Editing a nanobody against a MerR family protein

The target is a MerR family DNA-binding protein from an unclassified Rothia, possibly one domain of it: MPRDAHGTRIFDEESISAARFIATCRQAGMSLADIRTILSNPDDHALSIDVMERARQKIEDEIVGLQQNLEHLDRRIQEHRRHLDGTR

The starting nanobody, numbered sequentially along its chain, is: QVQLVESGGGLVQAGGSLRLSCAASGRIFEILLMGWFRQAPGKEREFVAVVVVLTGSTDYAHSVKGRFTISRDNAKNTVYLQMNSLKPEDTAVYYCAVYAMISQYEQELYWGQGTQVTVSS

Backbone model:
Amino acid sequence: MPRDAHGTRIFDEESISAARFIATCRQAGMSLADIRTILSNPDDHALSIDVMERARQKIEDEIVGLQQNLEHLDRRIQEHRRHLDGTR
Amino acid sequence: QVQLVESGGGLVQAGGSLRLSCAASGRIFEILLMGWFRQAPGKEREFVAVVVVLTGSTDYAHSVKGRFTISRDNAKNTVYLQMNSLKPEDTAVYYCAVYAMISQYEQELYWGQGTQVTVSS
Repeated sequence: MPRDAHGTRIFDEESISAARFIATCRQAGMSLADIRTILSNPDDHALSIDVMERARQKIEDEIVGLQQNLEHLDRRIQEHRRHLDGTR
Repeated sequence: QVQLVESGGGLVQAGGSLRLSCAASGRIFEILLMGWFRQAPGKEREFVAVVVVLTGSTDYAHSVKGRFTISRDNAKNTVYLQMNSLKPEDTAVYYCAVYAMISQYEQELYWGQGTQVTVSS
């Protein structure tokens, strides 16, 4: 949120809202082109849903991948713990 | 870090024109907003103009609407303020402001050091 040294908002609400939307979508991995498509077609709800559903699927795939990575790391940690405990 | 360099200030007669420039450099992931603010002696810094970089959408302070135009060069992280029909009331130090993502997860607001605009009557 862009604010001055006193915490006061310095840009108009519409510009800040657009910046937040763009940043959130970029953080989620959406392309600038897809974000521009949504923002340029505010009344085309079917188009926006299609673009957002593709982005949603990418996020779900990443979550699955991260869960698999976490499981792998957990197994490696347990292997090391067994060595420290003398378990074999 | 991001650095902002303003230029284009100066002394001009009322009714004249000036064009300010601000170039952003450094580690930038995405620029979200670019804008201009000004501060006259003894007054608080006030908003002048902003552009949403991705869409080109702009907004202006009421006092400058119709006289000032914000624009940017997409190939250079540079924003401009074209100031026409200048009045003595426009006399101030003008500051560039850039709101940017400096990584996928971090956003920061950066300020230039300012450029003086003086409009004589």

All structures and binding changes here are computed predictions, not observations.

Would you expect Y99R with L109F to help this binder engage the target? No, the pair is predicted to hinder engagement. In the binder's CDR3, Tyr99 packs against target Met1, Pro2 and Ala19 and hydrogen-bonds to the Met1 backbone, whereas arginine finds no lasting partner. Phe109 trades target Pro2 for Ile10 and Phe11. Losing the tyrosine ring is a plausible cost, though the edits are not tested apart.

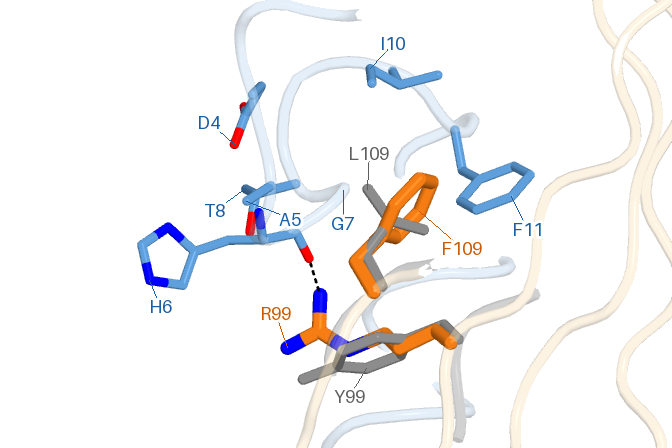
L109F and Y99R near target Ile10 and Phe11, with old side chains gray, new ones orange and target residues blue. Only one of the repeated predictions is pictured each time, with dashes for its possible hydrogen bonds; the text counts only contacts that most of the models share.

Does T55I with D59H bring about stronger binding than that of the starting design? Yes, stronger binding is predicted. In CDR2, Ile55 keeps threonine's contact with target Leu39 while offering a more hydrophobic surface. Asp59 sits close to target Asp12, and histidine preserves that contact without the negative charge, probably relieving repulsion. Both edits are carried forward into the template, our best design so far.

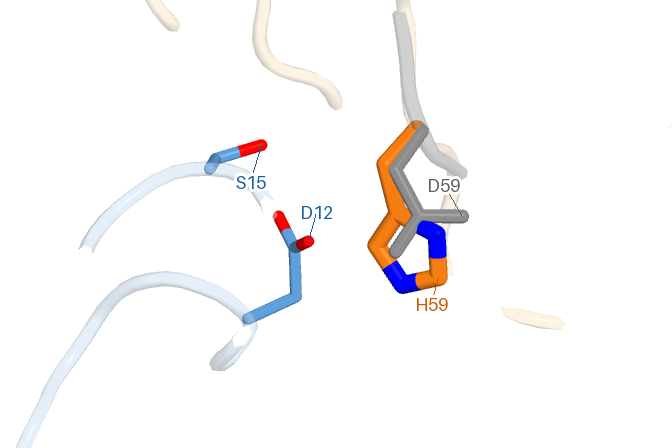
D59H beside target Asp12 and Ser15.

Does the F29R and V52W variant retain less affinity than the template? Yes, it is predicted to retain less. In CDR1, Phe29 lies against target Arg26, but an arginine, carrying the same charge as that neighbor, makes no stable contact. Trp52 keeps valine's contacts with target Ser15 and Ala18, reaches Glu14 and hydrogen-bonds to Ser15. Elsewhere, some contacts form while those to target Pro2, Phe11 and Asp12 thin out, suggesting that the bulky ring shifts the fit.

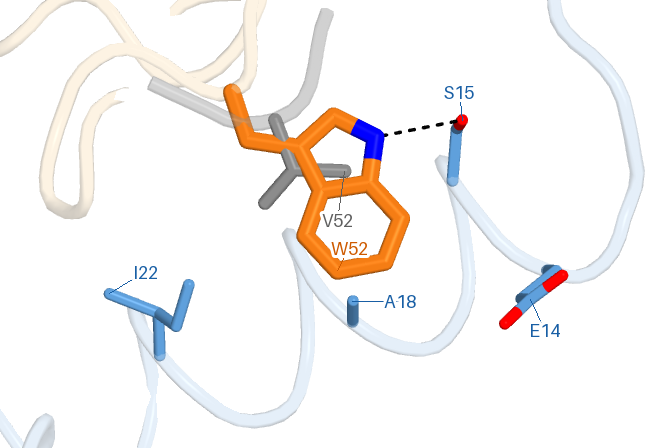
V52W among target Glu14, Ser15, Ala18 and Ile22.

How do Q104L and Q107E alter the interaction? They leave the modelled interaction about the same. In CDR3, Gln104 loses its hydrogen bond to the backbone of target Gln27, and the new leucine only grazes Arg26 and Gln27. Glu107 loosens the contact with target Ala23. These glutamines may contribute little, and the template stays.

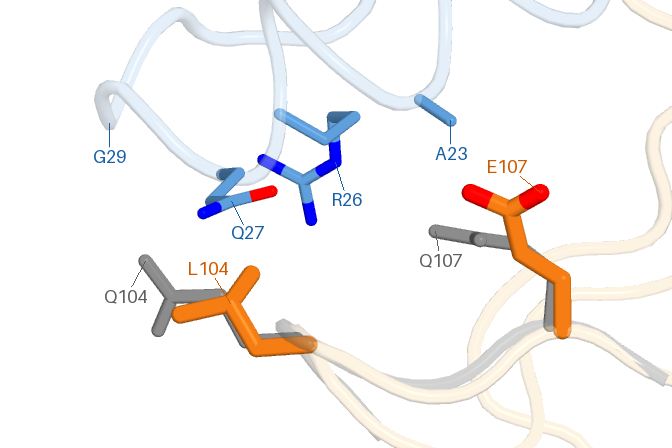
Q104L and Q107E near target Ala23, Arg26 and Gln27.

Is the V50L and Y99N variant affinity-enhancing, affinity-reducing or neutral? It is predicted to be strongly affinity-reducing. Leu50, in CDR2, keeps valine's contact with target Phe11 and adds Ser15, but the binder's framework Phe47 loses Phe11. Asn99 hardly reaches target Pro2 and Ala19, where tyrosine rested. A small polar side chain probably covers these nonpolar residues poorly.

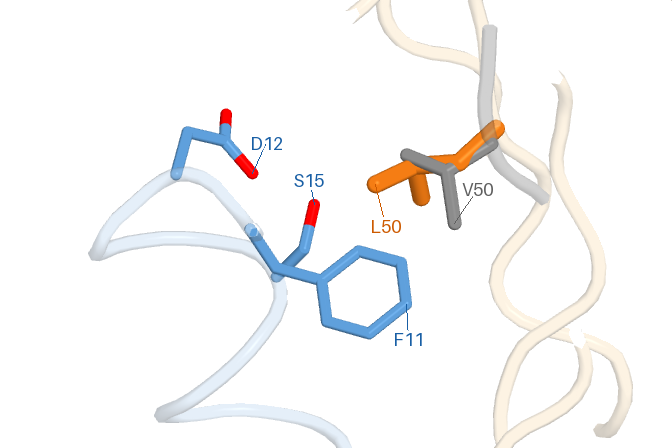
V50L beside target Phe11, Asp12 and Ser15.

Should L33F with V52A help the binder engage? No, it is expected to hinder engagement greatly. In the template, CDR1 Leu33 fits against target Phe11, Ser15 and Ala19, and Val52 against Ser15 and Ala18. Enlarging one while shrinking the other may spoil their shared fit, but the variant has no reliable binding arrangement to inspect.

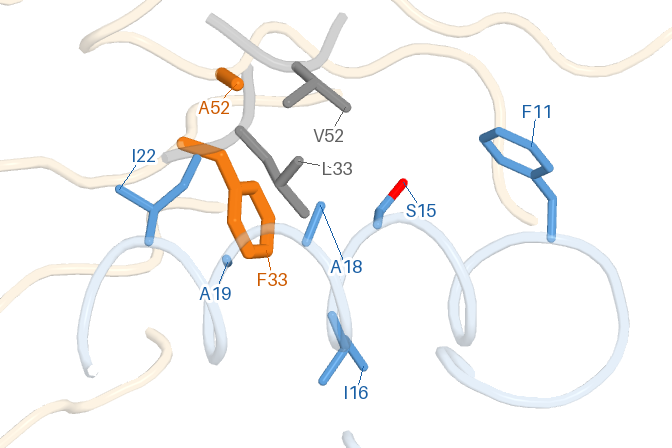
L33F and V52A near target Phe11, Ser15, Ala18 and Ala19.

Do F29N, L32Y, L33P and L109I together strengthen binding? No, predicted binding weakens sharply. Three edits fall in CDR1, which normally meets target Arg26 and the nonpolar Phe11, Ala19, Ile22 and Ala23. The fourth replaces a leucine resting on target Pro2, Ile10 and Phe11. Proline could distort the loop, but no trustworthy complex emerges and no edit can be singled out.

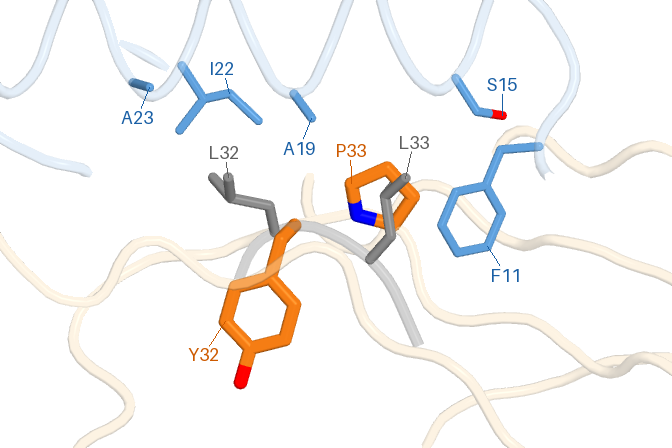
L33P and L32Y near target Phe11, Ala19, Ile22 and Ala23.

Does the variant with F29I, V50Y, V52P and A97L hold less affinity than the template? Yes, far less is predicted, and its placement is uncertain. Binder Val50 touches target Phe11 and Ala97 just brushes it, so larger side chains may crowd that spot. The variant also removes the ring beside target Arg26 and puts a backbone-constraining proline opposite Ser15 and Ala18.

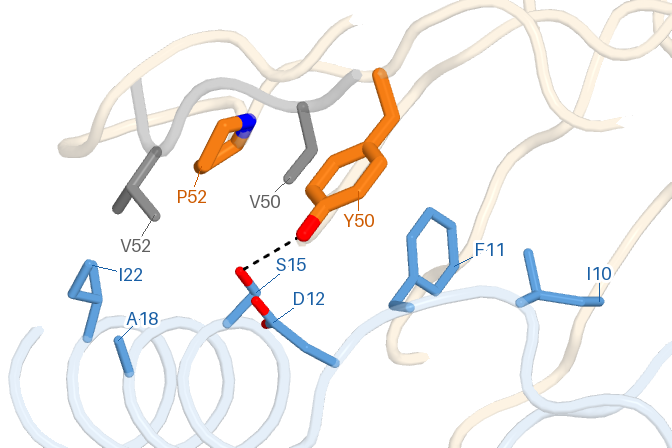
V50Y and V52P near target Phe11, Ser15 and Ala18.

What do F29Q, E30W, V52L and H59R do to the interaction? They greatly diminish it in the prediction. Arg59 forms salt bridges with target Asp12 and Glu14, where histidine merely touched Asp12. However, Gln29 lets go of target Arg26, Trp30 moves from target Leu32 to Arg26, and Leu52 exchanges Ser15 for Ile22. Binder Tyr99 and Met101 also lose Pro2 and Arg26, respectively. Attractive charge pairs apparently cannot make up for the rearranged packing.

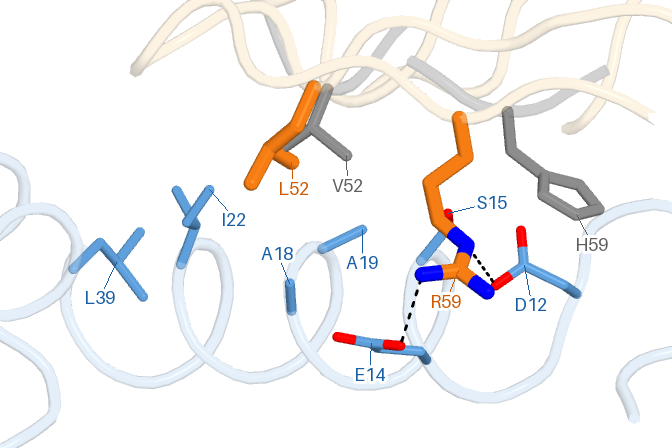
V52L and H59R near target Asp12, Glu14, Ala18 and Ile22.

Would you class E30D with L33F as enhancing, reducing or neutral for affinity? The prediction is affinity-reducing. Asp30 keeps glutamate's contact with target Leu32 and makes a salt bridge to Arg26. Phe33 retains target Phe11 and Ala19 but swaps Ser15 for Pro2, while framework Trp111 loses target Ile10. Both variants carrying Phe33 fare worse, hinting that leucine fits this space better.

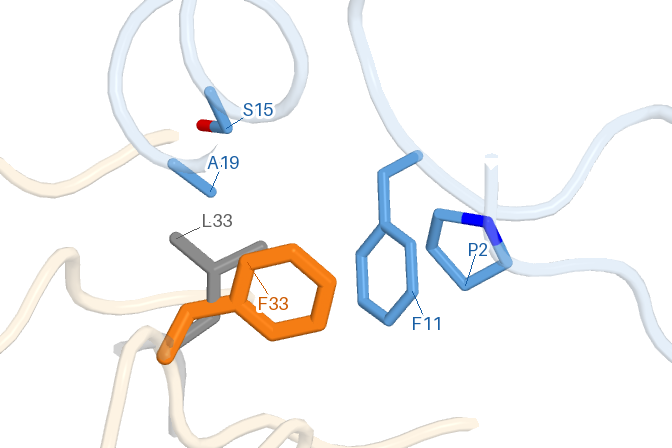
L33F among target Pro2, Phe11, Ser15 and Ala19.

Would you expect L54G with Y99E to aid engagement? No, it should hinder it severely, with no convincing modelled complex. In CDR2, Leu54 nestles among target Ile22, Leu32, Ile35 and Arg36, and glycine has no side chain to fill that hollow. Glutamate meanwhile replaces the ring against target Pro2 and Ala19 with a charge. Either loss could be costly.

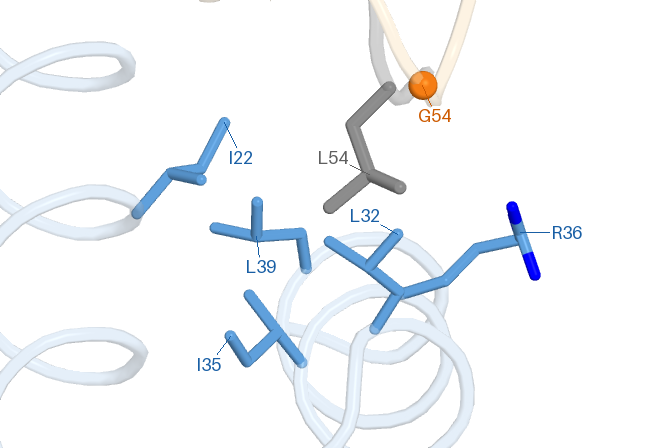
L54G, with the variant laid onto the earlier design's pose, near target Ile22, Leu32, Ile35 and Arg36.

Does M101F with L109F produce stronger binding than the template's? No, much weaker binding is predicted. In CDR3, flexible Met101 lies along target Ala23 and Arg26, and Leu109 meets Pro2, Ile10 and Phe11. Rigid rings may be harder to accommodate, though the variant cannot be positioned reliably enough to tell.

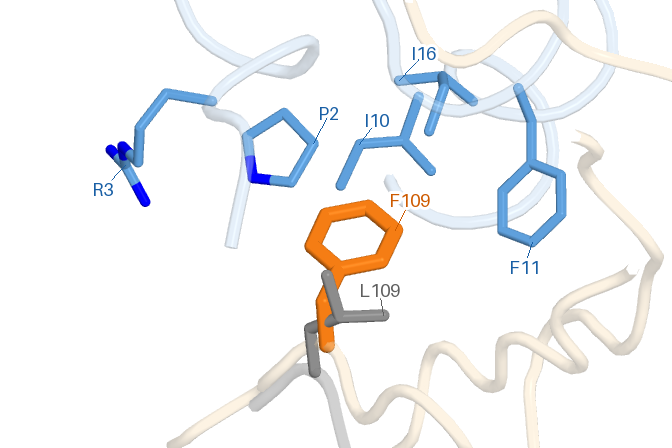
L109F near target Pro2, Ile10 and Phe11.

Is affinity lower with F29L, L32F, I55Y and Y105L? Yes, it is computed to be far lower. Rings replace the binder's Leu32, against target Ile22 and Ala23, and Ile55, against Leu39. Rings are removed at position 29, beside target Arg26, and at 105, which skims Gln27. Crowding is conceivable, but without a dependable structure the cause stays open.

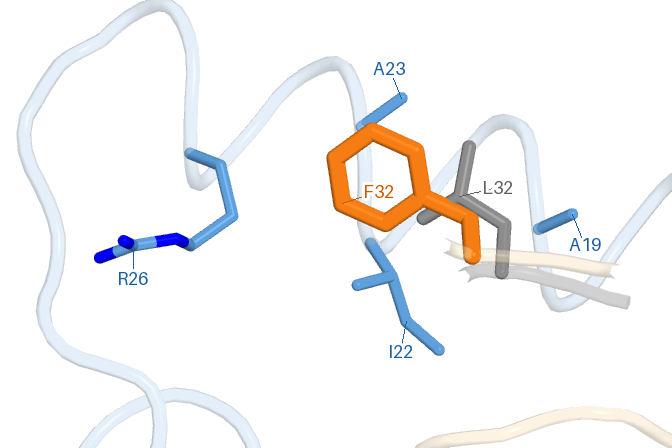
L32F near target Ala19, Ile22, Ala23 and Arg26.

How do F29Y, E30L, S57R and Q104L change the interaction? They are predicted to enhance it. Tyr29 hydrogen-bonds to target Arg26, where phenylalanine only packed, and Leu30 gives target Leu32 a nonpolar partner in place of glutamate. Arg57, in CDR2, brushes target Glu14 and Ala18, where serine had no consistent contact. Leu104 still lies on target Gln27, now with a backbone hydrogen bond. The CDR1 changes offer an appealing explanation, but the credit belongs to the set, and all four join the template.

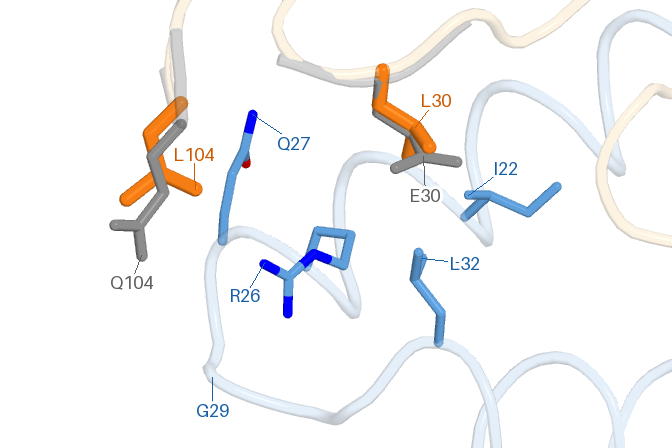
Q104L and E30L near target Arg26, Gln27 and Leu32.

Is the variant with V50I, L54V, A97N and Y99G enhancing, reducing or neutral? It strongly reduces predicted affinity. Val54 keeps a backbone hydrogen bond to target Arg36, but of leucine's packing partners only Ile22 remains. Ile50 leaves target Phe11 for Ser15, Asn97 loses alanine's faint touch on Phe11, and Gly99 gives up Pro2 and Ala19. The likely cost is hydrophobic contact lost in several places at once.

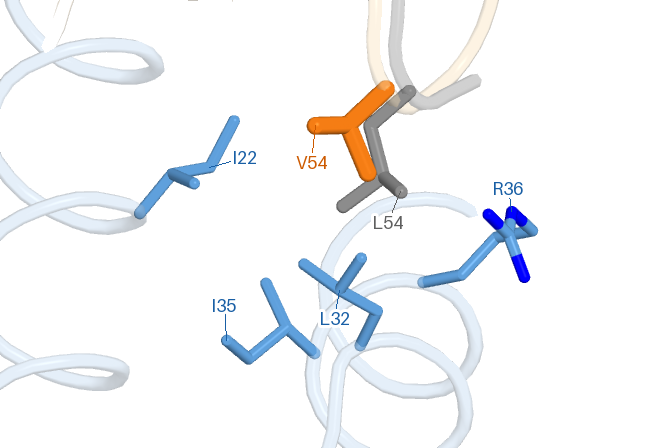
L54V near target Ile22, Leu32, Ile35 and Arg36.

Should L54D with L104V help the binder engage the target? No, the pair is expected to hinder it. Val104 keeps leucine's contacts with target Gln27. Asp54 gains a salt bridge to target Arg36 but abandons Ile22, Leu32 and Ile35. As with glycine and valine here, the inference is that this hollow needs leucine's nonpolar bulk, which a charge pair does not replace.

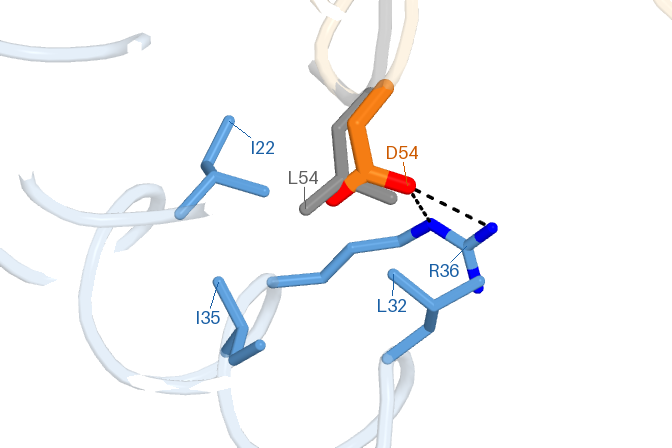
L54D near target Ile22, Leu32, Ile35 and Arg36.

Does L30I with Y105L bring about stronger binding? No, predicted binding roughly matches the template's. Ile30 stays on target Leu32 and adds Arg26, while Leu105 only skims the Gln27 that tyrosine packed against. The changes may be minor or may offset each other, and neither is kept.

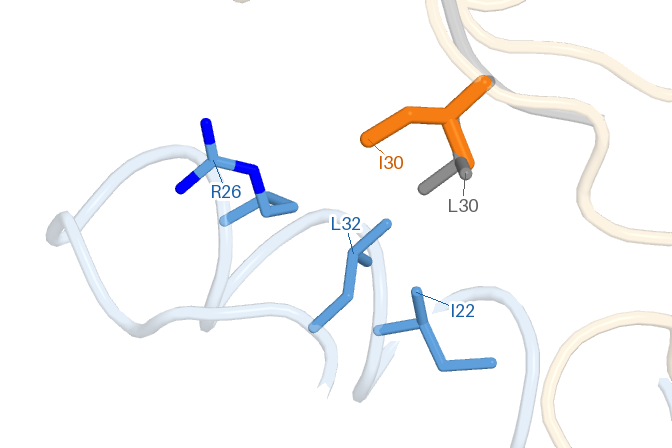
L30I near target Ile22, Arg26 and Leu32.

The best design overall carries F29Y, E30L, T55I, S57R, D59H and Q104L. It is predicted to bind far better than the start, with moderate confidence in its interface: QVQLVESGGGLVQAGGSLRLSCAASGRIYLILLMGWFRQAPGKEREFVAVVVVLIGRTHYAHSVKGRFTISRDNAKNTVYLQMNSLKPEDTAVYYCAVYAMISLYEQELYWGQGTQVTVSS

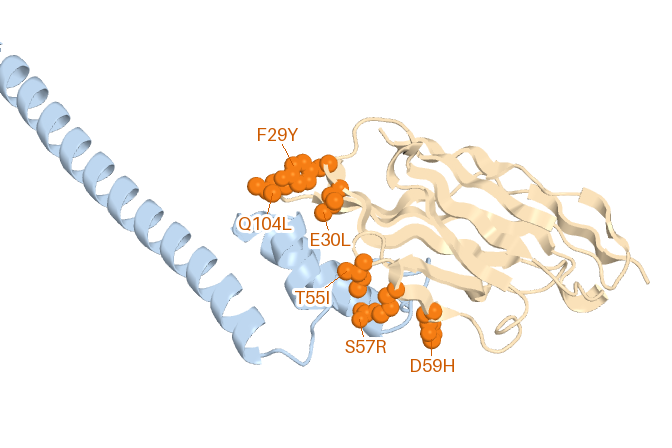
The final complex, with the target pale blue, the binder pale orange and side chains that differ from the start as orange spheres.

What, then, does this target want from a binder? Since edits always come in groups, each preference is an inference. The predictions favor a closely fitted hydrophobic core: binder Leu54 in the hollow of target Ile22, Leu32, Ile35 and Arg36, and Tyr99 against target Pro2 and Ala19. They favor keeping the binder's Leu32, Leu33, Val50, Val52 and Met101 along the target helix from Ser15 to Arg26 and the nearby Phe11, with Leu109 and the framework aromatics covering target Ile10 and Phe11.

Around that core, they favor tyrosine at binder position 29 beside target Arg26, branched nonpolar side chains at 30 and 55, and histidine rather than aspartate at 59, opposite target Asp12. Positions 104, 105 and 107 appear more tolerant. The predictions argue against forcing rings or prolines into the snug aliphatic positions, shrinking or charging Leu54 or Tyr99, and giving up packing to gain a salt bridge.